# Side-chain swaps in a minibinder against an NTF2 family protein

The target is a nuclear transport factor 2 family protein from the Burkholderia cepacia complex.

Target sequence: MDSQQQQDIDALVNQPHFTAEQRHKARLIMDVYRYVFLEKGQFDRSIPLFASRYIQHNPSLPDGIAGLRPWAEGEADRGARVKFYKLMVDHDLVFVHACVYRWPGDRGMAVADLFRLENGCVAEHWDVWQDVPERSANANTMF

Starting minibinder: MSGLEELVSLMKYKSGRKWFKEEFGKDVHEKLLKAVTSSPEGLTEEALKAFLKSLSPADRKKFLRQFGGNLRDALKRIGMQ

In silico complex, binder last:
């Protein structure tokens, strides 16, 4: 993980309006991304961050953390990368808007991740995603 | 994103096709492209099975090392995990 990515993460975790509890929740979610995707071979460190009954709403993944490991390790083997753009905390919900780059030169996959926390752990996850198109009707990025 | 959908996206874009061709070679690239375009609904499990069977053992092993985790359920259903 490079210094720019760490700066981006720190900015998202340390937003000026966050309470200490909101900052803790934001850091917990960034640690999940760190151990699952950003740092190879660190998946075991993510395990205590998940609730024992982790509920998955992505139709391509099963409930529980066991299905997440082989998916995450395959992504890491291909050198997938993530850039984070938005993070919001509302009570026990954390929302993340990011871009996942699946292969070298990938334009990216825009992702909206929603997490529900319970007793200081990730208990539930939803996402939506789409490929970043080559052309846009406007002059803005999706981010 | 499912592993089947990821392979469709990989072959849809020039950067994905370029990377894959460099990584796996022209023959494997053409076989995957054919599999992905064999149905209007994307990559079917039947086409995935035929694609994997068409590869040399070495190419199949390399492909599954990089993509097998994302294809776990599909591979189980077609008996190739």
């Amino acid at each position: 993980m490079d210094s720019q990515q760490q700066q981006d993460i720190d900015a998202l975790v340390n937003q000026p309006h966050f309470t200490a509890e909101q900052r803790h929740k934001a850091r917990l979610i960034m640690d999940v991304y760190r151990y699952v995707f950003l740092e190879k071979g660190q998946f075991d460190r993510s395990i205590p961050l998940f609730a024992s009954r982790y509920i998955q709403h992505n139709p391509s993944l099963p409930d529980g953390i066991a299905g997440l490991r082989p998916w995450a390790e395959g992504e890491a083997d291909r050198g997938a990368r993530v850039k984070f753009y938005k993070l919001m905390v509302d009570h026990d919900l954390v929302f993340v808007h990011a871009c996942v780059y699946r292969w070298p030169g990938d334009r990216g996959m825009a992702v909206a991740d929603l997490f529900r926390l319970e007793n200081g752990c990730v208990a539930e996850h939803w996402d939506v995603w789409q490929d970043v198109p080559e052309r846009s009707a406007n002059a803005n990025t999706m981010f | 994103m499912s592993g089947l959908e990821e392979l469709v996206s990989l072959m849809k874009y020039k950067s994905g096709r370029k990377w894959f061709k460099e990584e796996f070679g022209k023959d494997v690239h053409e076989k995957l492209l054919k599999a992905v375009t064999s149905s209007p609904e994307g990559l079917t499990e039947e086409a995935l099975k035929a694609f994997l069977k068409s590869l040399s053992p070495a190419d199949r092993k390399k492909f599954l090392r990089q993509f097998g985790g994302n294809l776990r359920d599909a591979l189980k259903r077609i008996g190739m995990q």

Every structure and binding effect described here is a computed prediction, and none has been measured.

## Binder helices 1 and 5

Should M1V/E6I/F67Y get priority when choosing which binders to make?

Result: There is no particular reason, as predicted binding is about unchanged. Binder Met1 lies against target Arg102, Met109 and Trp129, whereas valine only grazes target Ser60. Binder Ile6 trades a salt bridge with target Arg78 for packing against Arg102, and removes a negative charge near target Glu75. Binder Tyr67 keeps the contact with target Arg78. Gains and losses may cancel, and the starting design remains the incumbent, the best so far.

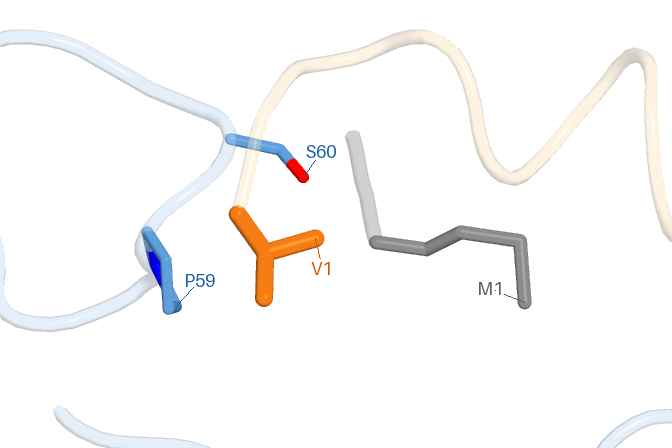
M1V near target Pro59 and Ser60, with the old binder laid onto the new pose, the old side chain gray, the new one orange and target residues blue. These views use one predicted model apiece and draw its polar contacts as dashes; the text follows the consensus of the predictions, so the two can differ.

Would R72F make the binder better?

Result: Probably, yes, according to the prediction. Arg72, in binder helix 5, only brushes target Ala66 and Pro70, while phenylalanine settles against Pro62 in a target loop. Aromatic rings pack well on proline, which may explain the gain. This design becomes the incumbent.

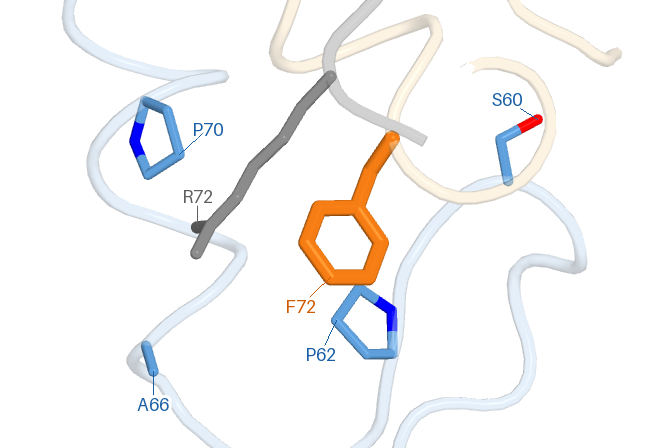
R72F among target Ser60, Pro62, Ala66 and Pro70.

Hypothetically, would S9E make binding worse or better?

Result: Far worse, as modelled. Ser9, in binder helix 1, hydrogen-bonds to Asp131 on a target strand. Glutamate loses that bond and sets one negative charge beside another, a likely source of the penalty.

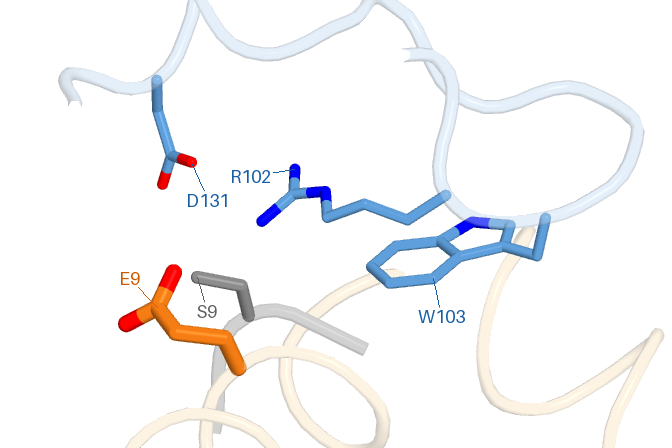
S9E beside target Arg102, Trp103 and Asp131.

## Around target Asp77, Arg78 and Trp129

How does R65Y look for binding?

Result: Unremarkable, with predicted binding about the same. Binder Arg65 forms a salt bridge with Asp77 on a target helix, and tyrosine rests against that residue instead. Binder Gln66 also gains a hydrogen bond to it. Either the bridge is worth little or the new contacts compensate. The incumbent stays.

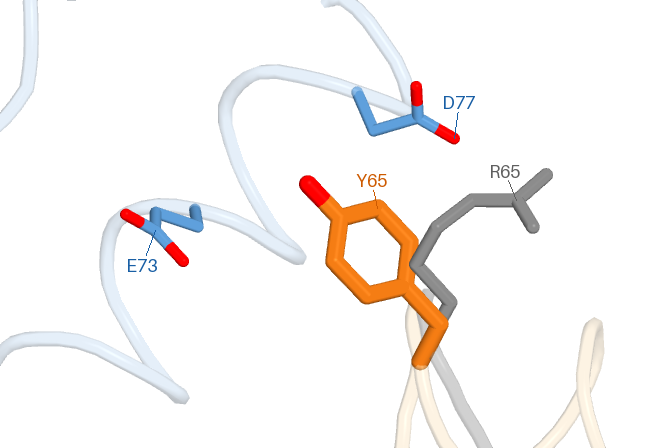
R65Y with target Glu73 and Asp77.

Would Q66H be a step backward for this binder?

Result: No, the prediction is more like standing still. Binder Gln66 lies against target Arg78 and hydrogen-bonds to it through the backbone. Histidine preserves both interactions and adds contact with target Asp77, to no evident benefit, so it is not kept.

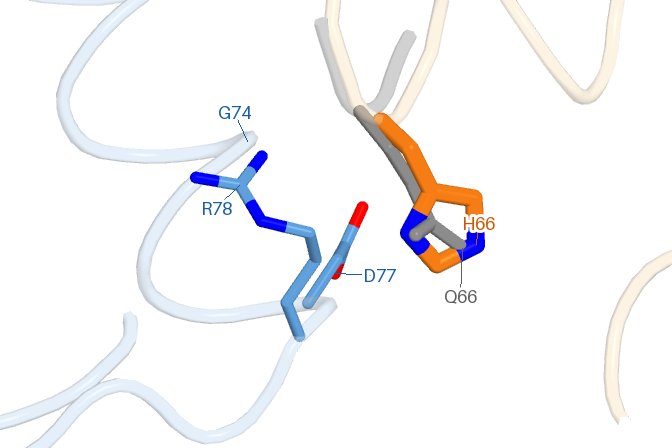
Q66H near target Gly74, Asp77 and Arg78.

Should S2W/E6K/R65K be a priority for making?

Result: No, move it down the queue, because predicted binding falls. Binder Ser2 skims target Ser60, while tryptophan reaches target Pro59 and Trp129. Binder position 6 moves from target Arg102 to Met109 and Trp129, and binder Lys65 retains the salt bridge with target Asp77. The newcomers may crowd binder Met1, which loses its contact with target Trp129, but no single swap can be blamed.

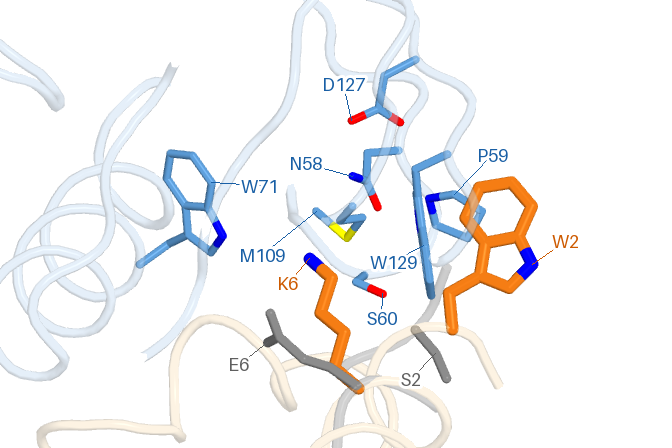
E6K and S2W with target residues including Pro59, Ser60, Met109 and Trp129.

Would E6Q/L10Y/F67I improve the binder?

Result: Probably not; it is predicted to be far worse. Binder position 6 shifts from target Arg102 to Trp129. Binder Tyr10 stays on target Trp103 and adds a hydrogen bond to target Arg78, which binder Ile67 now scarcely reaches. Elsewhere, binder Ser9 and Ser15 lose their hydrogen bonds to target Asp131 and Gly105, respectively, suggesting that the combination disturbs the wider fit.

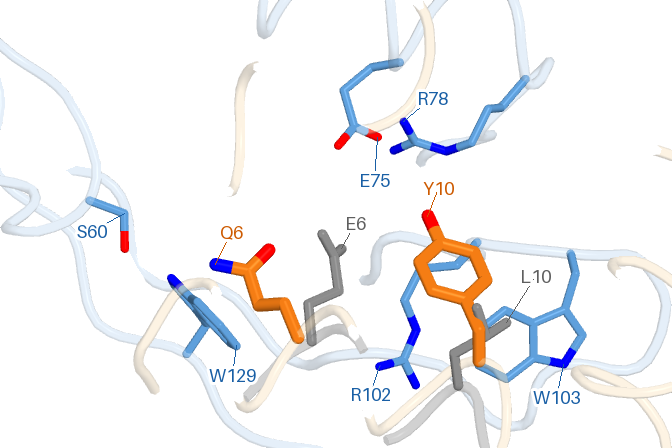
E6Q and L10Y with target residues including Arg78, Arg102, Trp103 and Trp129.

In principle, would Q66K weaken binding or strengthen it?

Result: Neither, by the prediction. Lysine keeps binder Gln66's contacts with target Arg78, and adds a salt bridge to target Asp77 and a hydrogen bond to its backbone. Charged groups must shed water to pair, which may offset the benefit. The incumbent keeps glutamine.

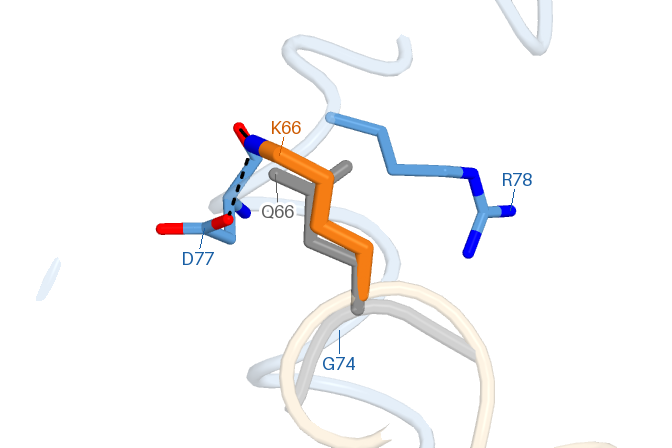
Q66K beside target Gly74, Asp77 and Arg78.

## Target Trp103 and Trp71

How does W19V look for binding?

Result: Poor; predicted binding deteriorates sharply. Trp19, in binder helix 2, spans target Arg78, Trp103 and Pro104, linking a helix and a loop. Valine is probably too small to do so. The variant cannot be placed reliably on the target, so its contacts are unknown.

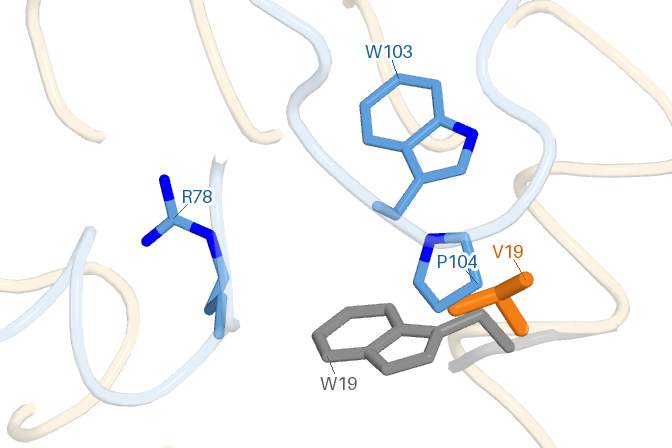
W19V laid onto the incumbent's pose, with target Arg78, Trp103 and Pro104.

Would L10A set this binder back?

Result: No, it is expected to hold about level. Alanine at binder position 10 still touches target Trp103, as leucine does, and binder Ser2 regains a backbone hydrogen bond to target Ser60. Leucine's extra bulk seems dispensable, though the swap is not adopted.

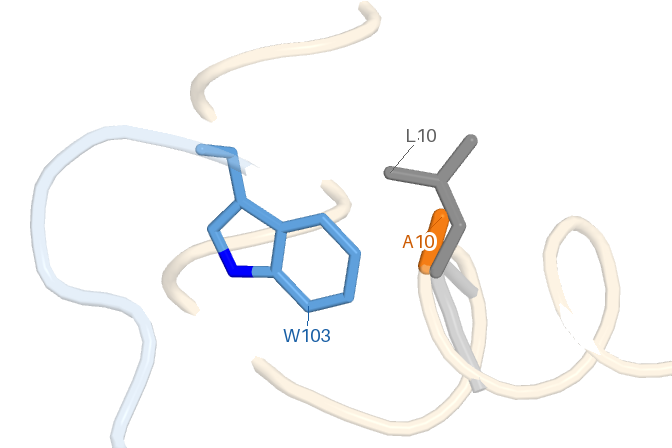
L10A next to target Trp103.

Should N70I move up the list of binders to make?

Result: Yes, prioritize it; predicted binding rises. Binder Asn70 hydrogen-bonds to target Trp71 and Glu75 and leans on the tryptophan. Isoleucine keeps only the packing, while nearby binder Phe72 gains contact with target Ala66 and Gly67. A nonpolar side chain may suit this aromatic patch better than hydrogen bonds that compete with water. The new incumbent carries R72F and N70I.

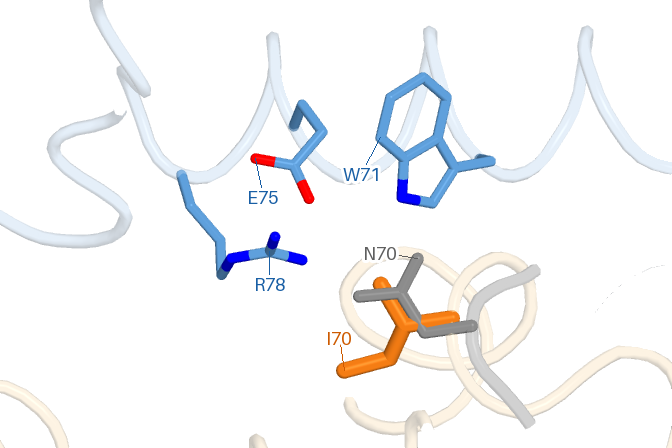
N70I with target Trp71, Glu75 and Arg78.

## Target Asp131 and the neighbouring loop

Would S9E make this incumbent better?

Result: Probably not; the prediction again looks far worse. The hydrogen bond from binder Ser9 to target Asp131 gives way to two neighbouring negative charges, and binder Glu6 loses contact with target Trp129. The change in binder helix 5 apparently does nothing to relieve the repulsion.

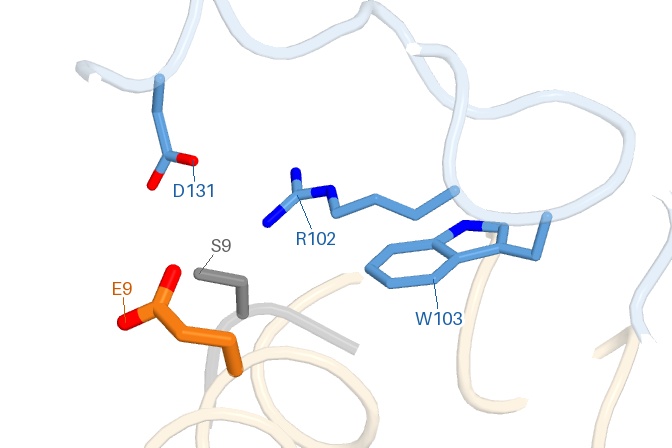
S9E near target Arg102, Trp103 and Asp131.

Hypothetically, would E6K/Y13L/W19V leave binding worse or better?

Result: Far worse, as computed. The swaps replace binder Glu6 on target Trp129, binder Tyr13 on target Asp131, and binder Trp19 across target Arg78, Trp103 and Pro104. No trustworthy arrangement of the complex emerges. W19V is very damaging alone and could suffice here, so this design says little about the other two swaps.

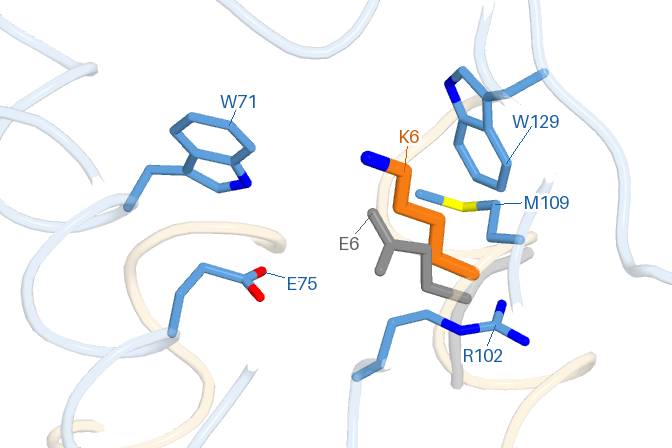
E6K laid onto the incumbent's pose, with target Trp71, Glu75, Arg102, Met109 and Trp129.

What is the outlook for binding with Y13Q?

Result: Promising: predicted binding improves. Tyr13, in a binder loop, touches and hydrogen-bonds to target Asp131. Glutamine engages the target loop instead, lying against Trp103 and Arg107 and hydrogen-bonding to Asp106 and the Arg107 backbone. Its flexible amide can both donate and accept hydrogen bonds, which plausibly suits this polar loop. Y13Q joins the incumbent.

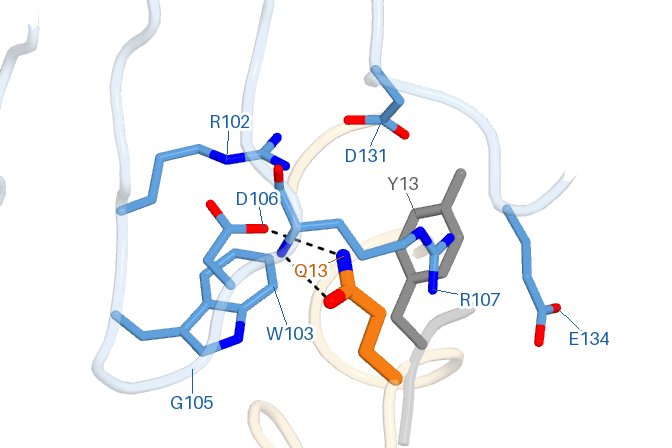
Y13Q with target residues including Trp103, Asp106, Arg107 and Asp131.

Would S9E/F24Y/D73E be a step backward?

Result: No, it is a predicted step forward, and all three swaps enter the incumbent. Binder Glu9 still loses serine's hydrogen bond and sits near the like charge of target Asp131, but now forms a salt bridge with target Arg107. Binder position 73 moves from target Ser60 to Leu61 and Pro62, while position 24 has no lasting target contact before or after.

The bridge, absent from both earlier S9E designs, may offset the repulsion, perhaps because binder Gln13 now holds target Arg107 nearby. With three simultaneous swaps, however, none can claim the gain.

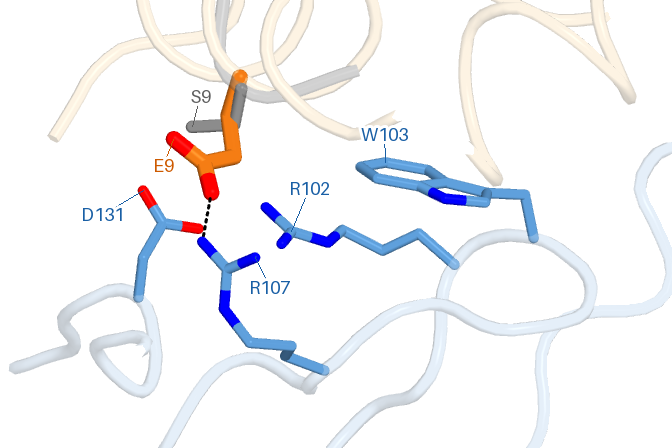
S9E with target Arg102, Trp103, Arg107 and Asp131.

## Across the face from target Pro62 to Asp131

Does E6Q/F67L/F72I deserve priority?

Result: Not particularly; expected binding is about unchanged. Binder Gln6 stays on target Trp129, shedding both a salt bridge with target Arg102 and a repulsion from Glu75. Binder Leu67 still meets target Arg78. Binder Ile72 retains target Pro62 but gives up Ala66, Gly67 and Pro70, hinting that Pro62 is the contact that matters there. The incumbent stands.

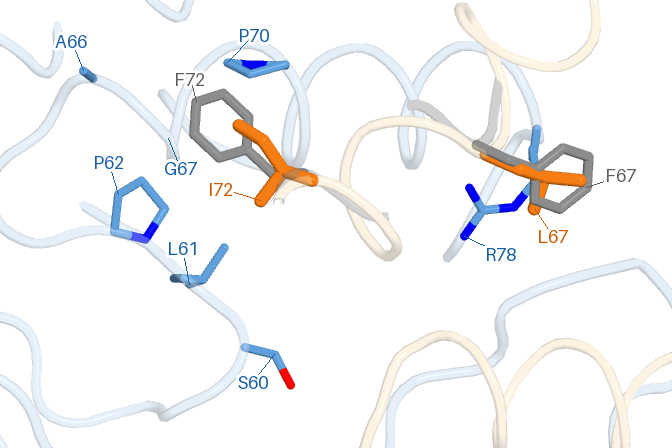
F72I and F67L with target residues including Pro62, Ala66, Pro70 and Arg78.

Would E9R make the binder better?

Result: Probably not; it looks worse in the prediction. Arginine at binder position 9 turns the repulsion from target Asp131 into a salt bridge, but forfeits the bridge to target Arg107. Binder Met1 also loses contact with target Asp131. Those losses may outweigh the new pairing, so matching one charge is an incomplete guide in a mixed patch.

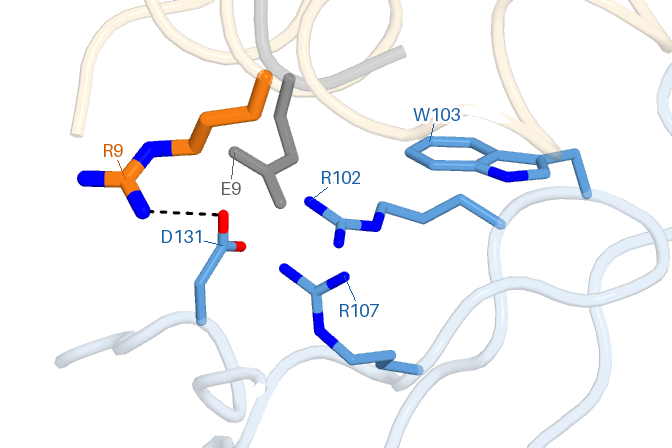
E9R among target Arg102, Trp103, Arg107 and Asp131.

In theory, would F67Y alone make binding worse or better?

Result: Neither, as modelled. Both rings at binder position 67 rest on target Arg78, and the added hydroxyl finds no evident partner. Binder Glu6 switches its salt bridge from target Arg102 to Arg78 and leaves Trp129. The incumbent keeps phenylalanine.

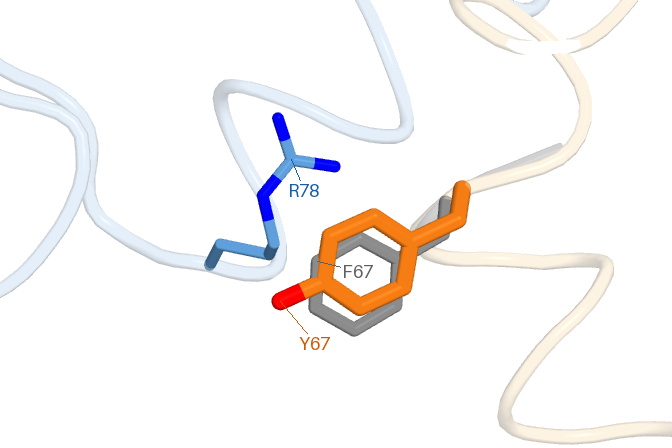
F67Y beside target Arg78.

How does G16R look for binding?

Result: Poor, with a large predicted loss. Gly16, in binder helix 2, only grazes target Trp103. Arginine presses against that ring and forms salt bridges with target Asp106 and Asp131, yet binder Met1 loses its hold on target Met109, Trp129 and Asp131. The new contacts alone do not explain the loss; accommodating so large a side chain may disrupt packing elsewhere.

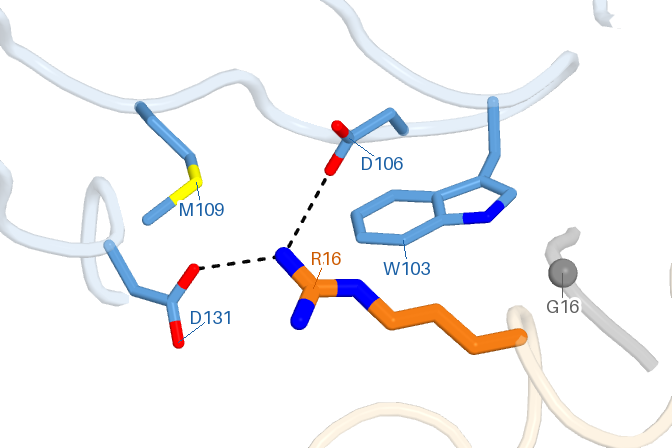
G16R with target Trp103, Asp106, Met109 and Asp131.

## The whole interface

The best design carries S9E/Y13Q/F24Y/N70I/R72F/D73E. It is predicted to bind far better than the start, with a confidently modelled interface.

Final sequence: MSGLEELVELMKQKSGRKWFKEEYGKDVHEKLLKAVTSSPEGLTEEALKAFLKSLSPADRKKFLRQFGGILFEALKRIGMQ

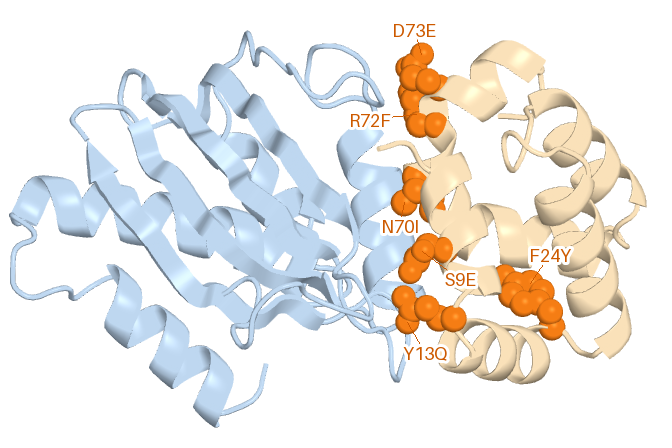
The final complex, with the target pale blue, the binder pale orange and side chains that differ from the start as orange spheres.

The predictions favor a large aromatic side chain at binder position 19, where tryptophan spans target Arg78, Trp103 and Pro104. They also favor nonpolar residues in binder helix 5: phenylalanine at 72 against target Pro62, and isoleucine at 70, which meets target Trp71 when introduced. Binder position 67 appears to accept phenylalanine, tyrosine or leucine against target Arg78.

At the target's Asp106 and Arg107 loop, the preference is for glutamine at binder position 13. Binder position 9 depends on its surroundings: serine suits target Asp131, while glutamate appears in an improved design only when it also pairs with target Arg107. The single swaps at binder positions 10, 65 and 66 make little predicted difference.

The predictions argue against shrinking binder Trp19, replacing binder Gly16 with bulky arginine, or leaving an unpaired negative charge beside target Asp131. Binder Met1 loses packing in several poorer designs, although one design replaces it without net cost. An added salt bridge does not by itself promise better predicted binding, so each should be weighed against the contacts it displaces.